The surface covered by the binder lay where a helix of the target runs through a short turn into a strand, with a neighbouring strand and two loops alongside. The target was the archaeal 50S ribosomal protein L38e, and the binder was a nanobody of 114 residues. All structures and binding effects described here were computed, and none was measured.

Target sequence: MEVEIKEVNIMPEEITDVEKFLEIAKTRASECRIKKSGEHVKIKLRTPSKLYTLKTDSAHAEEILKQIEIEHIEM

Starting nanobody: DVQLQESGGGLVQAGGSLRLSCAASGSSVSSGLYGWWRQAPGKEREFVARIGSRGTTVLADSVKGRFTISIDSAENTLALQMNRLKPEDTAVYYCFADTNGDYWGQGTQVTVSS

Modelled complex:
Amino acid sequence: MEVEIKEVNIMPEEITDVEKFLEIAKTRASECRIKKSGEHVKIKLRTPSKLYTLKTDSAHAEEILKQIEIEHIEM
Amino acid sequence: DVQLQESGGGLVQAGGSLRLSCAASGSSVSSGLYGWWRQAPGKEREFVARIGSRGTTVLADSVKGRFTISIDSAENTLALQMNRLKPEDTAVYYCFADTNGDYWGQGTQVTVSS
């Protein structure tokens, strides 16, 4: 059985560890995007090779975003 | 694919300056993300500075105001200017690239004497 996989350069990854997420934001991320859906917030970090997503609520998202230096782009 | 070679390390007195250079091949320093990490004896490798393809820089809080990162697209090199050096800056400094994967140089020793 053969499976041919054609991959895009960006590999999605969900992260639950806030400290790790903030380290990626500082050391690797070129973009920070925010998607709000009711009380749920997704914060997305794009690096040259990967896309990282953190899912949280509005209150925690505010605290996390204060610590991200690069520009926040709302979706 | 990407090869990185550091130079410019050495021994310097506290308060002094040193400039590290990293020659890249296999990818342009203008595409992707390039940076510097360092590792002191007995510690984990820590972030120092990075520069993205659009020229935006980020530095670790411990080096802000003292270190500057830059690229030279014509020579395809990355540089780290280190001013007002402190003994706690003593470490092996590694050039790093995030392009289609992670690439690391071999490291260059920086020793700051008090």

Residues are numbered sequentially along each chain, without an antibody numbering scheme. In the starting model, the nanobody's framework residues W37 and F47 lay against the target helix at K26 and T27, while R50 of CDR2 hydrogen-bonded to the target backbone nearby. The nanobody's L33, F96, D98 and D102 gathered around target R28, and its D61 and K64 formed salt bridges with target K26 and E69, respectively. Each variant was built on the best design so far, the incumbent, and compared with it.

The D102L variant was a keeper, predicted to bind the target better. In CDR3, the aspartate had formed a salt bridge with target R28, whereas the leucine rested against that arginine. Arginine has a hydrocarbon stem as well as a charged tip, and with binder D98 already pairing with the charge, a nonpolar neighbour may have been more useful than another acid. Binder D98 and T99 also gained hydrogen bonds to the backbone of target S49, although R50 lost some of its own backbone bonds. D102L was carried forward.

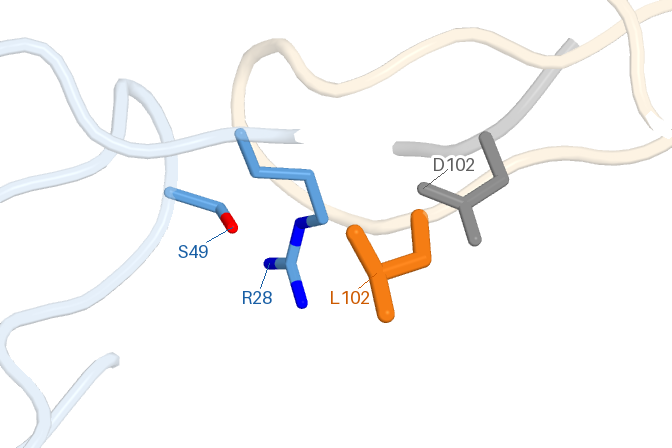
D102L beside target R28 and S49, with the old side chain in gray, the new one in orange and the target's residues in blue. Throughout, dashed lines are the polar contacts of just the one model drawn; the text goes by what most predictions agree on, which may be fewer bonds.

Carrying V58I and L59F, the complex appeared more stable than the incumbent in the model. In CDR2, V58 had only grazed target K26, but the longer isoleucine settled against both K26 and E69. Position 59 went from no steady contact to a light touch on K26. The nanobody also shifted, restoring contact between its L33 and target P48. Better filling at 58 was a plausible cause, though the mutations arrived together. Both were kept.

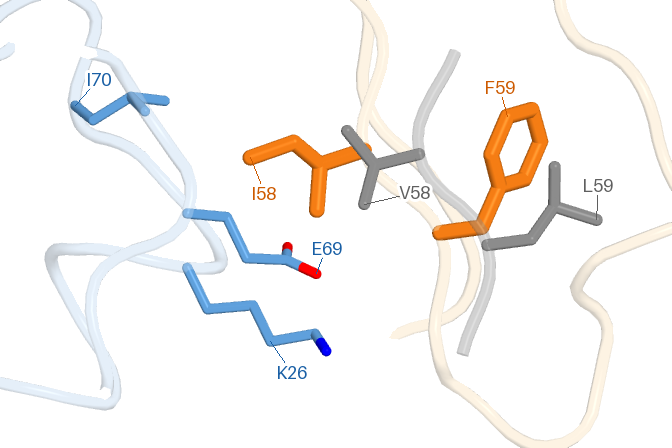
V58I and L59F with target K26, E69 and I70.

Incorporating N100Y was predicted to reduce affinity. This CDR3 asparagine had brushed target I10 and S49, and the tyrosine brushed only S49. The large ring found no new partner, but such faint contacts did not really explain the loss.

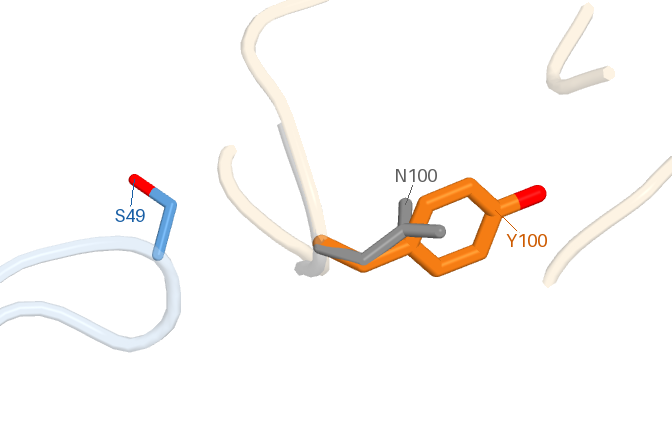
N100Y near target S49.

Under the D98S and L102W variant, interaction with the target was predicted to be strongly disfavoured. No reliable binding arrangement emerged, so there were no new contacts to read. Binder D98 had paired with target R28, lain against P48 and hydrogen-bonded to S49, while L102 had flanked R28. Serine removed the charge and tryptophan added considerable bulk, and either could have done the damage.

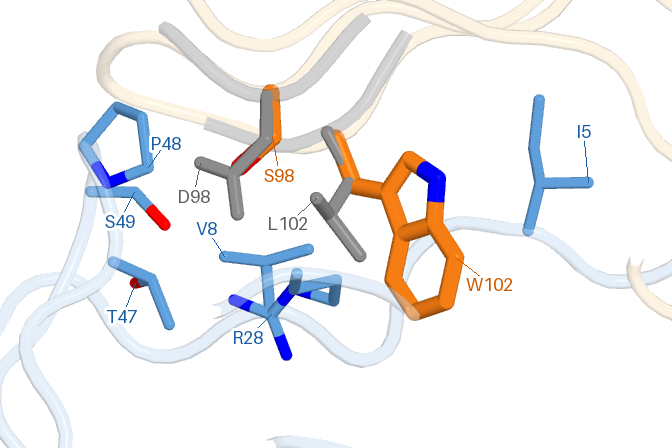
L102W and D98S laid onto the earlier design's pose, with target I5, V8, R28, T47, P48 and S49.

The calculations indicated that I58L disfavoured complex formation. Where isoleucine had fitted against target K26 and E69, leucine only skimmed K26 and T27. The nanobody moved, and its W37, F47 and L33 lost their contacts with target T27, K26 and P48, respectively. Since leucine and isoleucine are the same size but branch at different carbons, shape seemed to matter here.

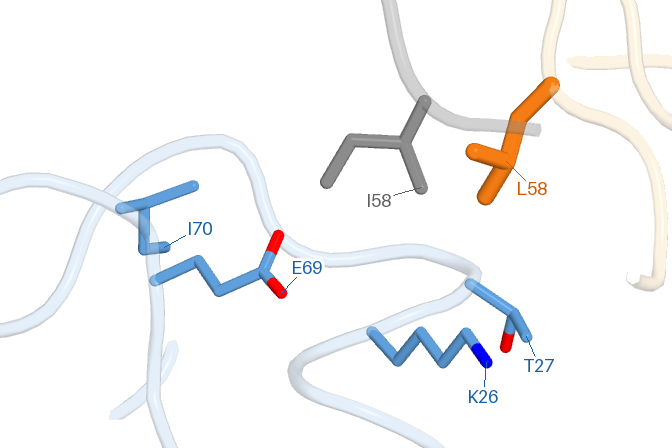
I58L with target K26, T27, E69 and I70.

The L33M variant was predicted to bind the target better. This CDR1 leucine had lain against target R28 and P48, and methionine kept both while extending to S30. Binder D98 also picked up a hydrogen bond to target T47. A slender, flexible side chain probably followed this surface better than a branched one. L33M joined D102L, V58I and L59F in the incumbent.

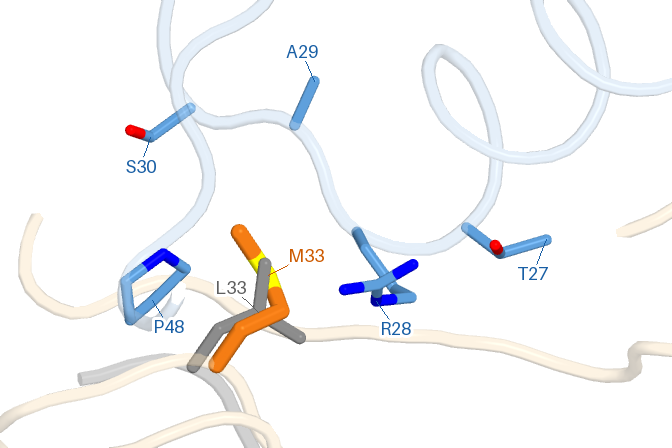
L33M with target T27, R28, A29, S30 and P48.

Carrying G52D, the modelled complex appeared about as stable as the incumbent. The CDR2 glycine had made no steady contact, and the aspartate just reached target S30. Binder M33 added a contact with target A29, and binder R54 bonded to the backbone of S30. Extra contacts thus brought no net benefit, perhaps because polar groups must shed water to make them, and G52 stayed.

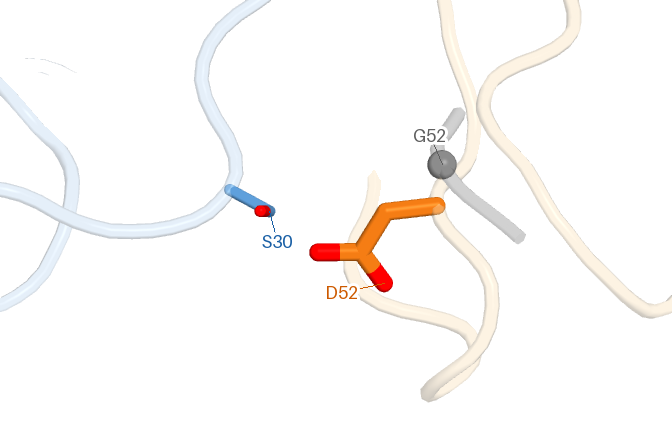
G52D beside target S30.

Incorporating F96Y was expected to lower affinity. The CDR3 phenylalanine had been in light contact with target T27 and R28. Tyrosine's hydroxyl allowed a hydrogen bond to the T27 backbone, but the salt bridge between binder D61 and target K26 disappeared. The new bond may not have repaid the cost of fitting a polar group into this spot.

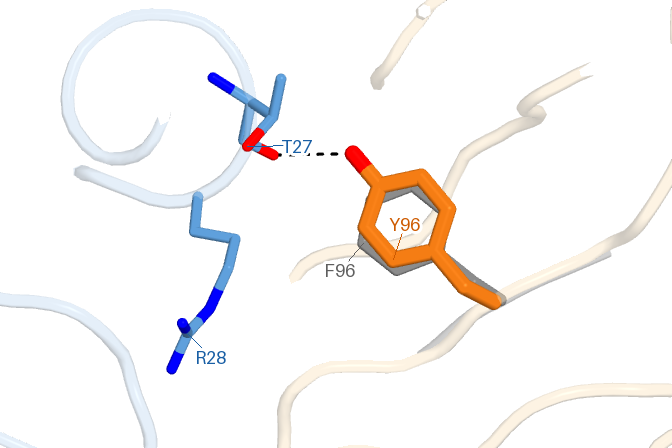
F96Y with target T27 and R28.

With G32L and D98H, the predicted interaction was heavily disfavoured, and the nanobody could not be placed with confidence. In CDR1, G32 had sat at the edge of target P48, where a leucine might crowd it. Histidine at 98 lacked the negative charge that had paired with target R28. Their separate effects could not be told apart.

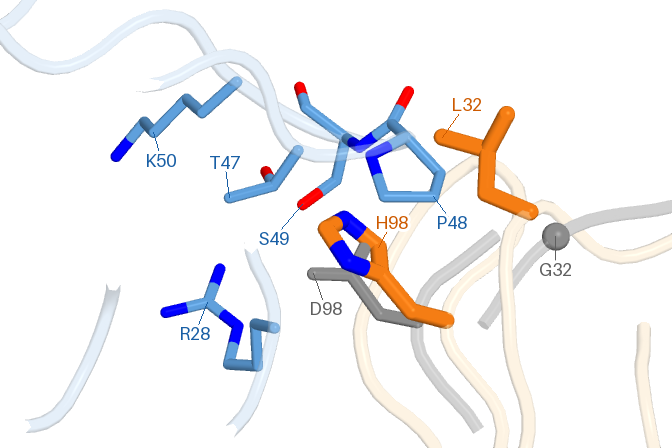
D98H and G32L laid onto the earlier design's pose, with target R28, T47, P48, S49 and K50.

According to the calculations, M33Y strongly disfavoured complex formation. Tyrosine still met target R28 and P48 but gave up methionine's contact with S30. Farther off, binder F47 came away from target K26, and binder R50 lost its bonds to the backbone of A25 and K26. The rigid ring may have propped the nanobody away from the helix, in a place that accommodated leucine and suited methionine better.

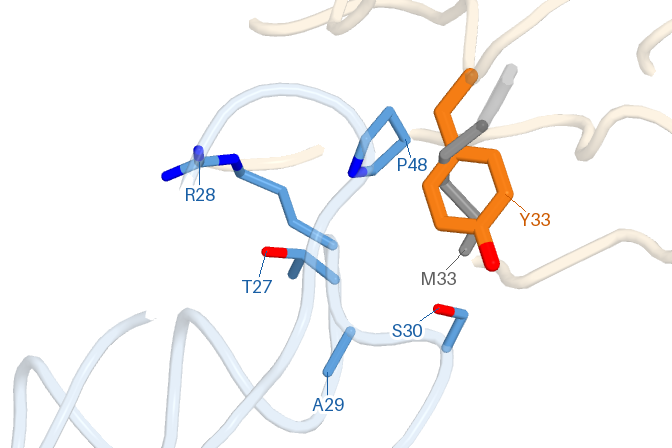
M33Y with target T27, R28, A29, S30 and P48.

The variant with I58L and D98N was one to drop, predicted to bind far worse. It yielded no trustworthy complex. The mutations altered both the binder's fit against target K26 and E69 and its charge opposite R28. I58L had already been unfavourable alone, so this result could not establish what the asparagine did.

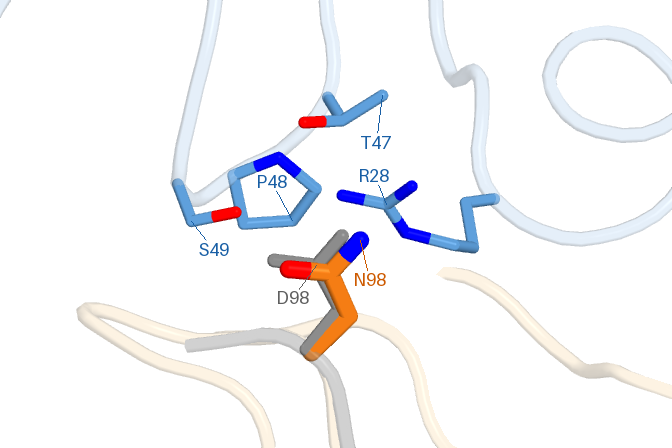
D98N laid onto the earlier design's pose, with target R28, T47, P48 and S49.

Carrying N100S, the complex was computed to be about as stable as the incumbent. Serine, like asparagine, made only glancing contact with target S49. Taken with the tyrosine result, this suggested a peripheral position that accepted small polar residues and gained nothing from bulk. N100 was retained.

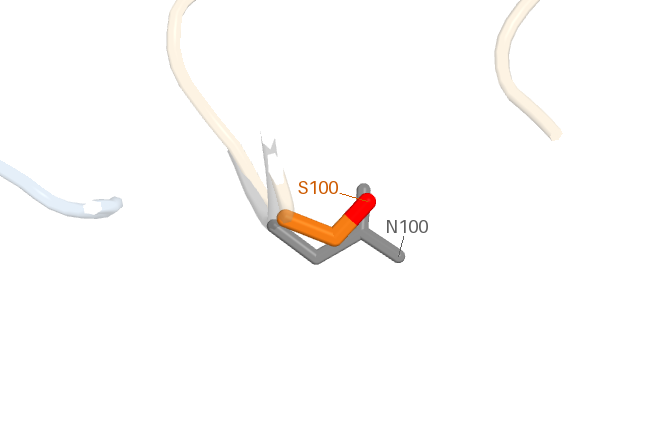
N100S, with no target residue close enough to be drawn.

Incorporating D98N alone was predicted to reduce affinity sharply. The model no longer settled on a convincing complex. Aspartate had linked target R28, T47, P48 and S49, tying the helix to the adjacent strand and loop. Asparagine has nearly the same shape and can still form hydrogen bonds, but it is neutral and replaces an acceptor oxygen with a donor group. The carboxylate itself therefore seemed essential, which also fitted the earlier serine and histidine variants.

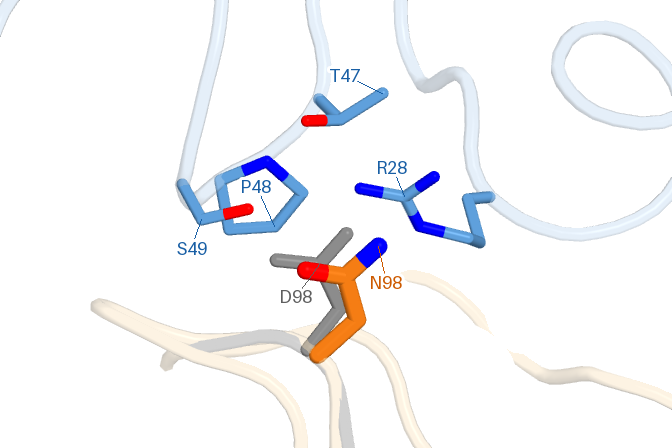
D98N laid onto the earlier design's pose, alongside target R28, T47, P48 and S49.

Under the F96L and T99S variant, the modelled interaction was disfavoured. Leucine at 96 kept a faint contact with target R28 but no longer reached T27. Serine at 99 preserved threonine's backbone-to-backbone hydrogen bond with target S49, and binder D98 lay more closely against R28. Losing the aromatic ring may have left a gap, though the serine could also have contributed.

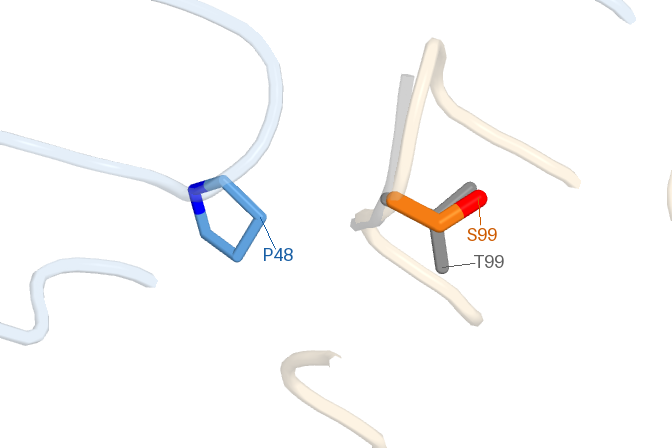
T99S near target P48, with the old binder laid onto the new pose.

The calculations indicated that G32S with T99L greatly disfavoured complex formation. Serine at 32 grazed target P48 as glycine had, and leucine at 99 kept the backbone bond with target S49. Binder K64 even formed a salt bridge with target E69. The contacts did not account for so large a loss. Either mutation might have strained its own loop, since glycine permits unusual backbone angles and threonine favours extended ones.

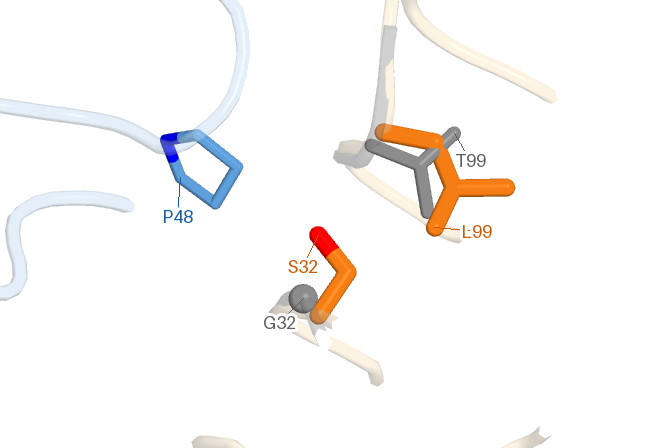
T99L and G32S near target P48.

The F59D variant brought neither gain nor loss in predicted binding. Aspartate touched target K26 as lightly as phenylalanine had and formed no salt bridge with it, while the one from binder D61 was lost. Tolerance of such different side chains suggested that position 59 contributed little, and that V58I had been the likelier source of the earlier gain. F59 remained.

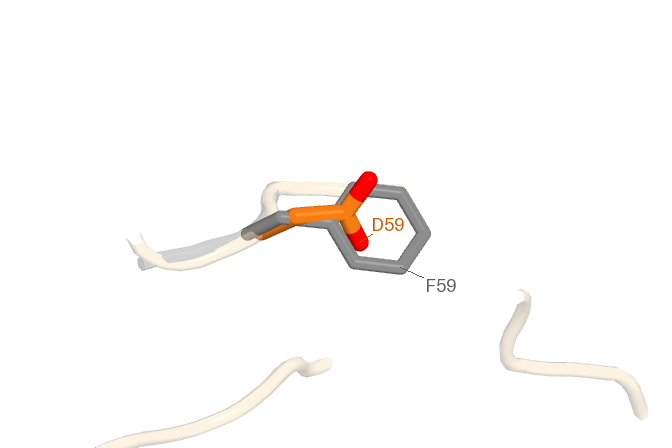
F59D, with no target residue near enough to be drawn.

Carrying R50K, the complex appeared far less stable than the incumbent in the calculations, and no dependable arrangement was found. Binder R50 had hydrogen-bonded to the backbone of target A25, K26 and A29 while lying against T27. The end of a helix exposes carbonyl oxygens, which arginine's broad guanidinium group can bridge. Lysine kept the charge but probably lacked the reach and spread of donors to do the same.

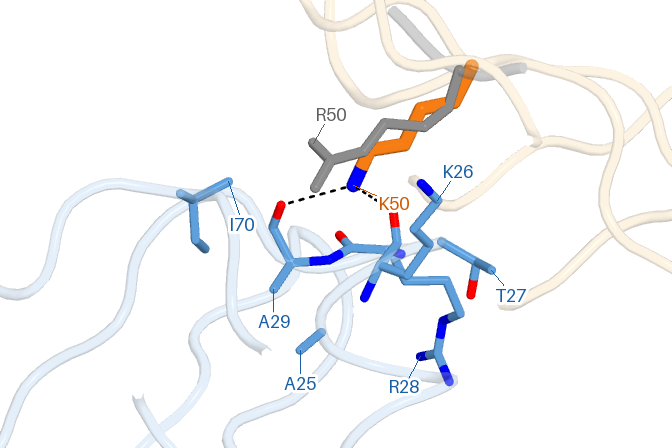
R50K with target A25, K26, T27, R28, A29 and I70.

Incorporating F96T and D98I was expected to cut affinity severely. The binding geometry was left uncertain. Threonine removed the ring beside target T27 and R28, and isoleucine could supply neither the salt bridge to R28 nor side-chain hydrogen bonds to T47 and S49. Given the result for D98N alone, losing the carboxylate may have been enough, so the effect of F96T remained unknown.

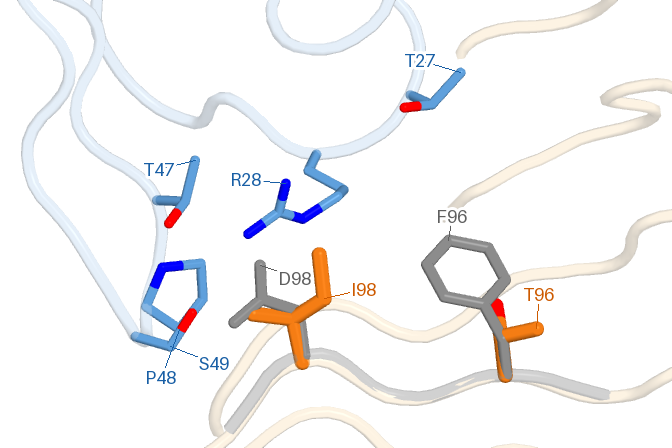
D98I and F96T laid onto the earlier design's pose, with target T27, R28, T47, P48 and S49.

Under the G101P variant, interaction with the target was predicted to be much less favourable, with no credible placement of the nanobody. The glycine had made only marginal contact with target S49, so lost contact was an unlikely cause. Proline restricts the backbone and removes its amide hydrogen, and it may have distorted the CDR3 loop that presented D98, T99 and L102.

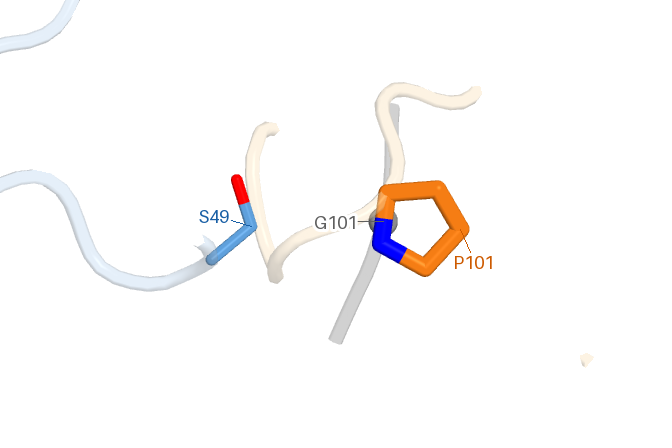
G101P laid onto the earlier design's pose, near target S49.

The best design overall carried L33M, V58I, L59F and D102L. It was predicted to bind far better than the starting nanobody, and its interface was modelled with confidence.

Final nanobody: DVQLQESGGGLVQAGGSLRLSCAASGSSVSSGMYGWWRQAPGKEREFVARIGSRGTTIFADSVKGRFTISIDSAENTLALQMNRLKPEDTAVYYCFADTNGLYWGQGTQVTVSS

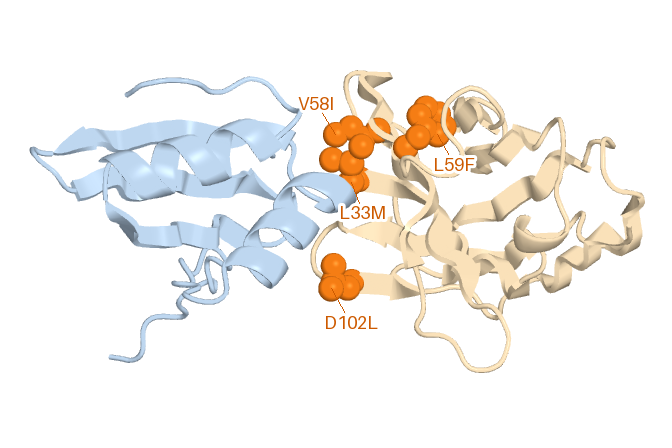
The whole final complex, with the target in pale blue, the binder in pale orange and the side chains that differ from the start as orange spheres.

The predictions favoured a binder with two polar anchors. One was aspartate at 98, pairing with target R28 and hydrogen-bonding to T47 and S49, beside a backbone bond from binder T99 to S49. The other was arginine at 50, bonding to the target backbone at the end of the helix. Even the close substitutes asparagine and lysine were predicted to fail in these roles.

Around the anchors, the models favoured nonpolar side chains of the right shape: flexible methionine at 33 across target R28, S30 and P48, isoleucine at 58 against K26 and E69, and leucine at 102 beside R28. Binder W37 and F47 covered the helix and D61 paired with target K26, though these were never mutated. Phenylalanine was the preferred residue at 96, while positions 52, 59 and 100 offered some latitude but no demonstrated gain.

The predictions argued against tyrosine at 33, 96 or 100, leucine at 58 and proline at 101, and, less certainly, against changing G32 or T99, which were altered only in combinations. Overall, they favoured preserving the anchors and the loops that held them, then improving the fit around target K26 and R28.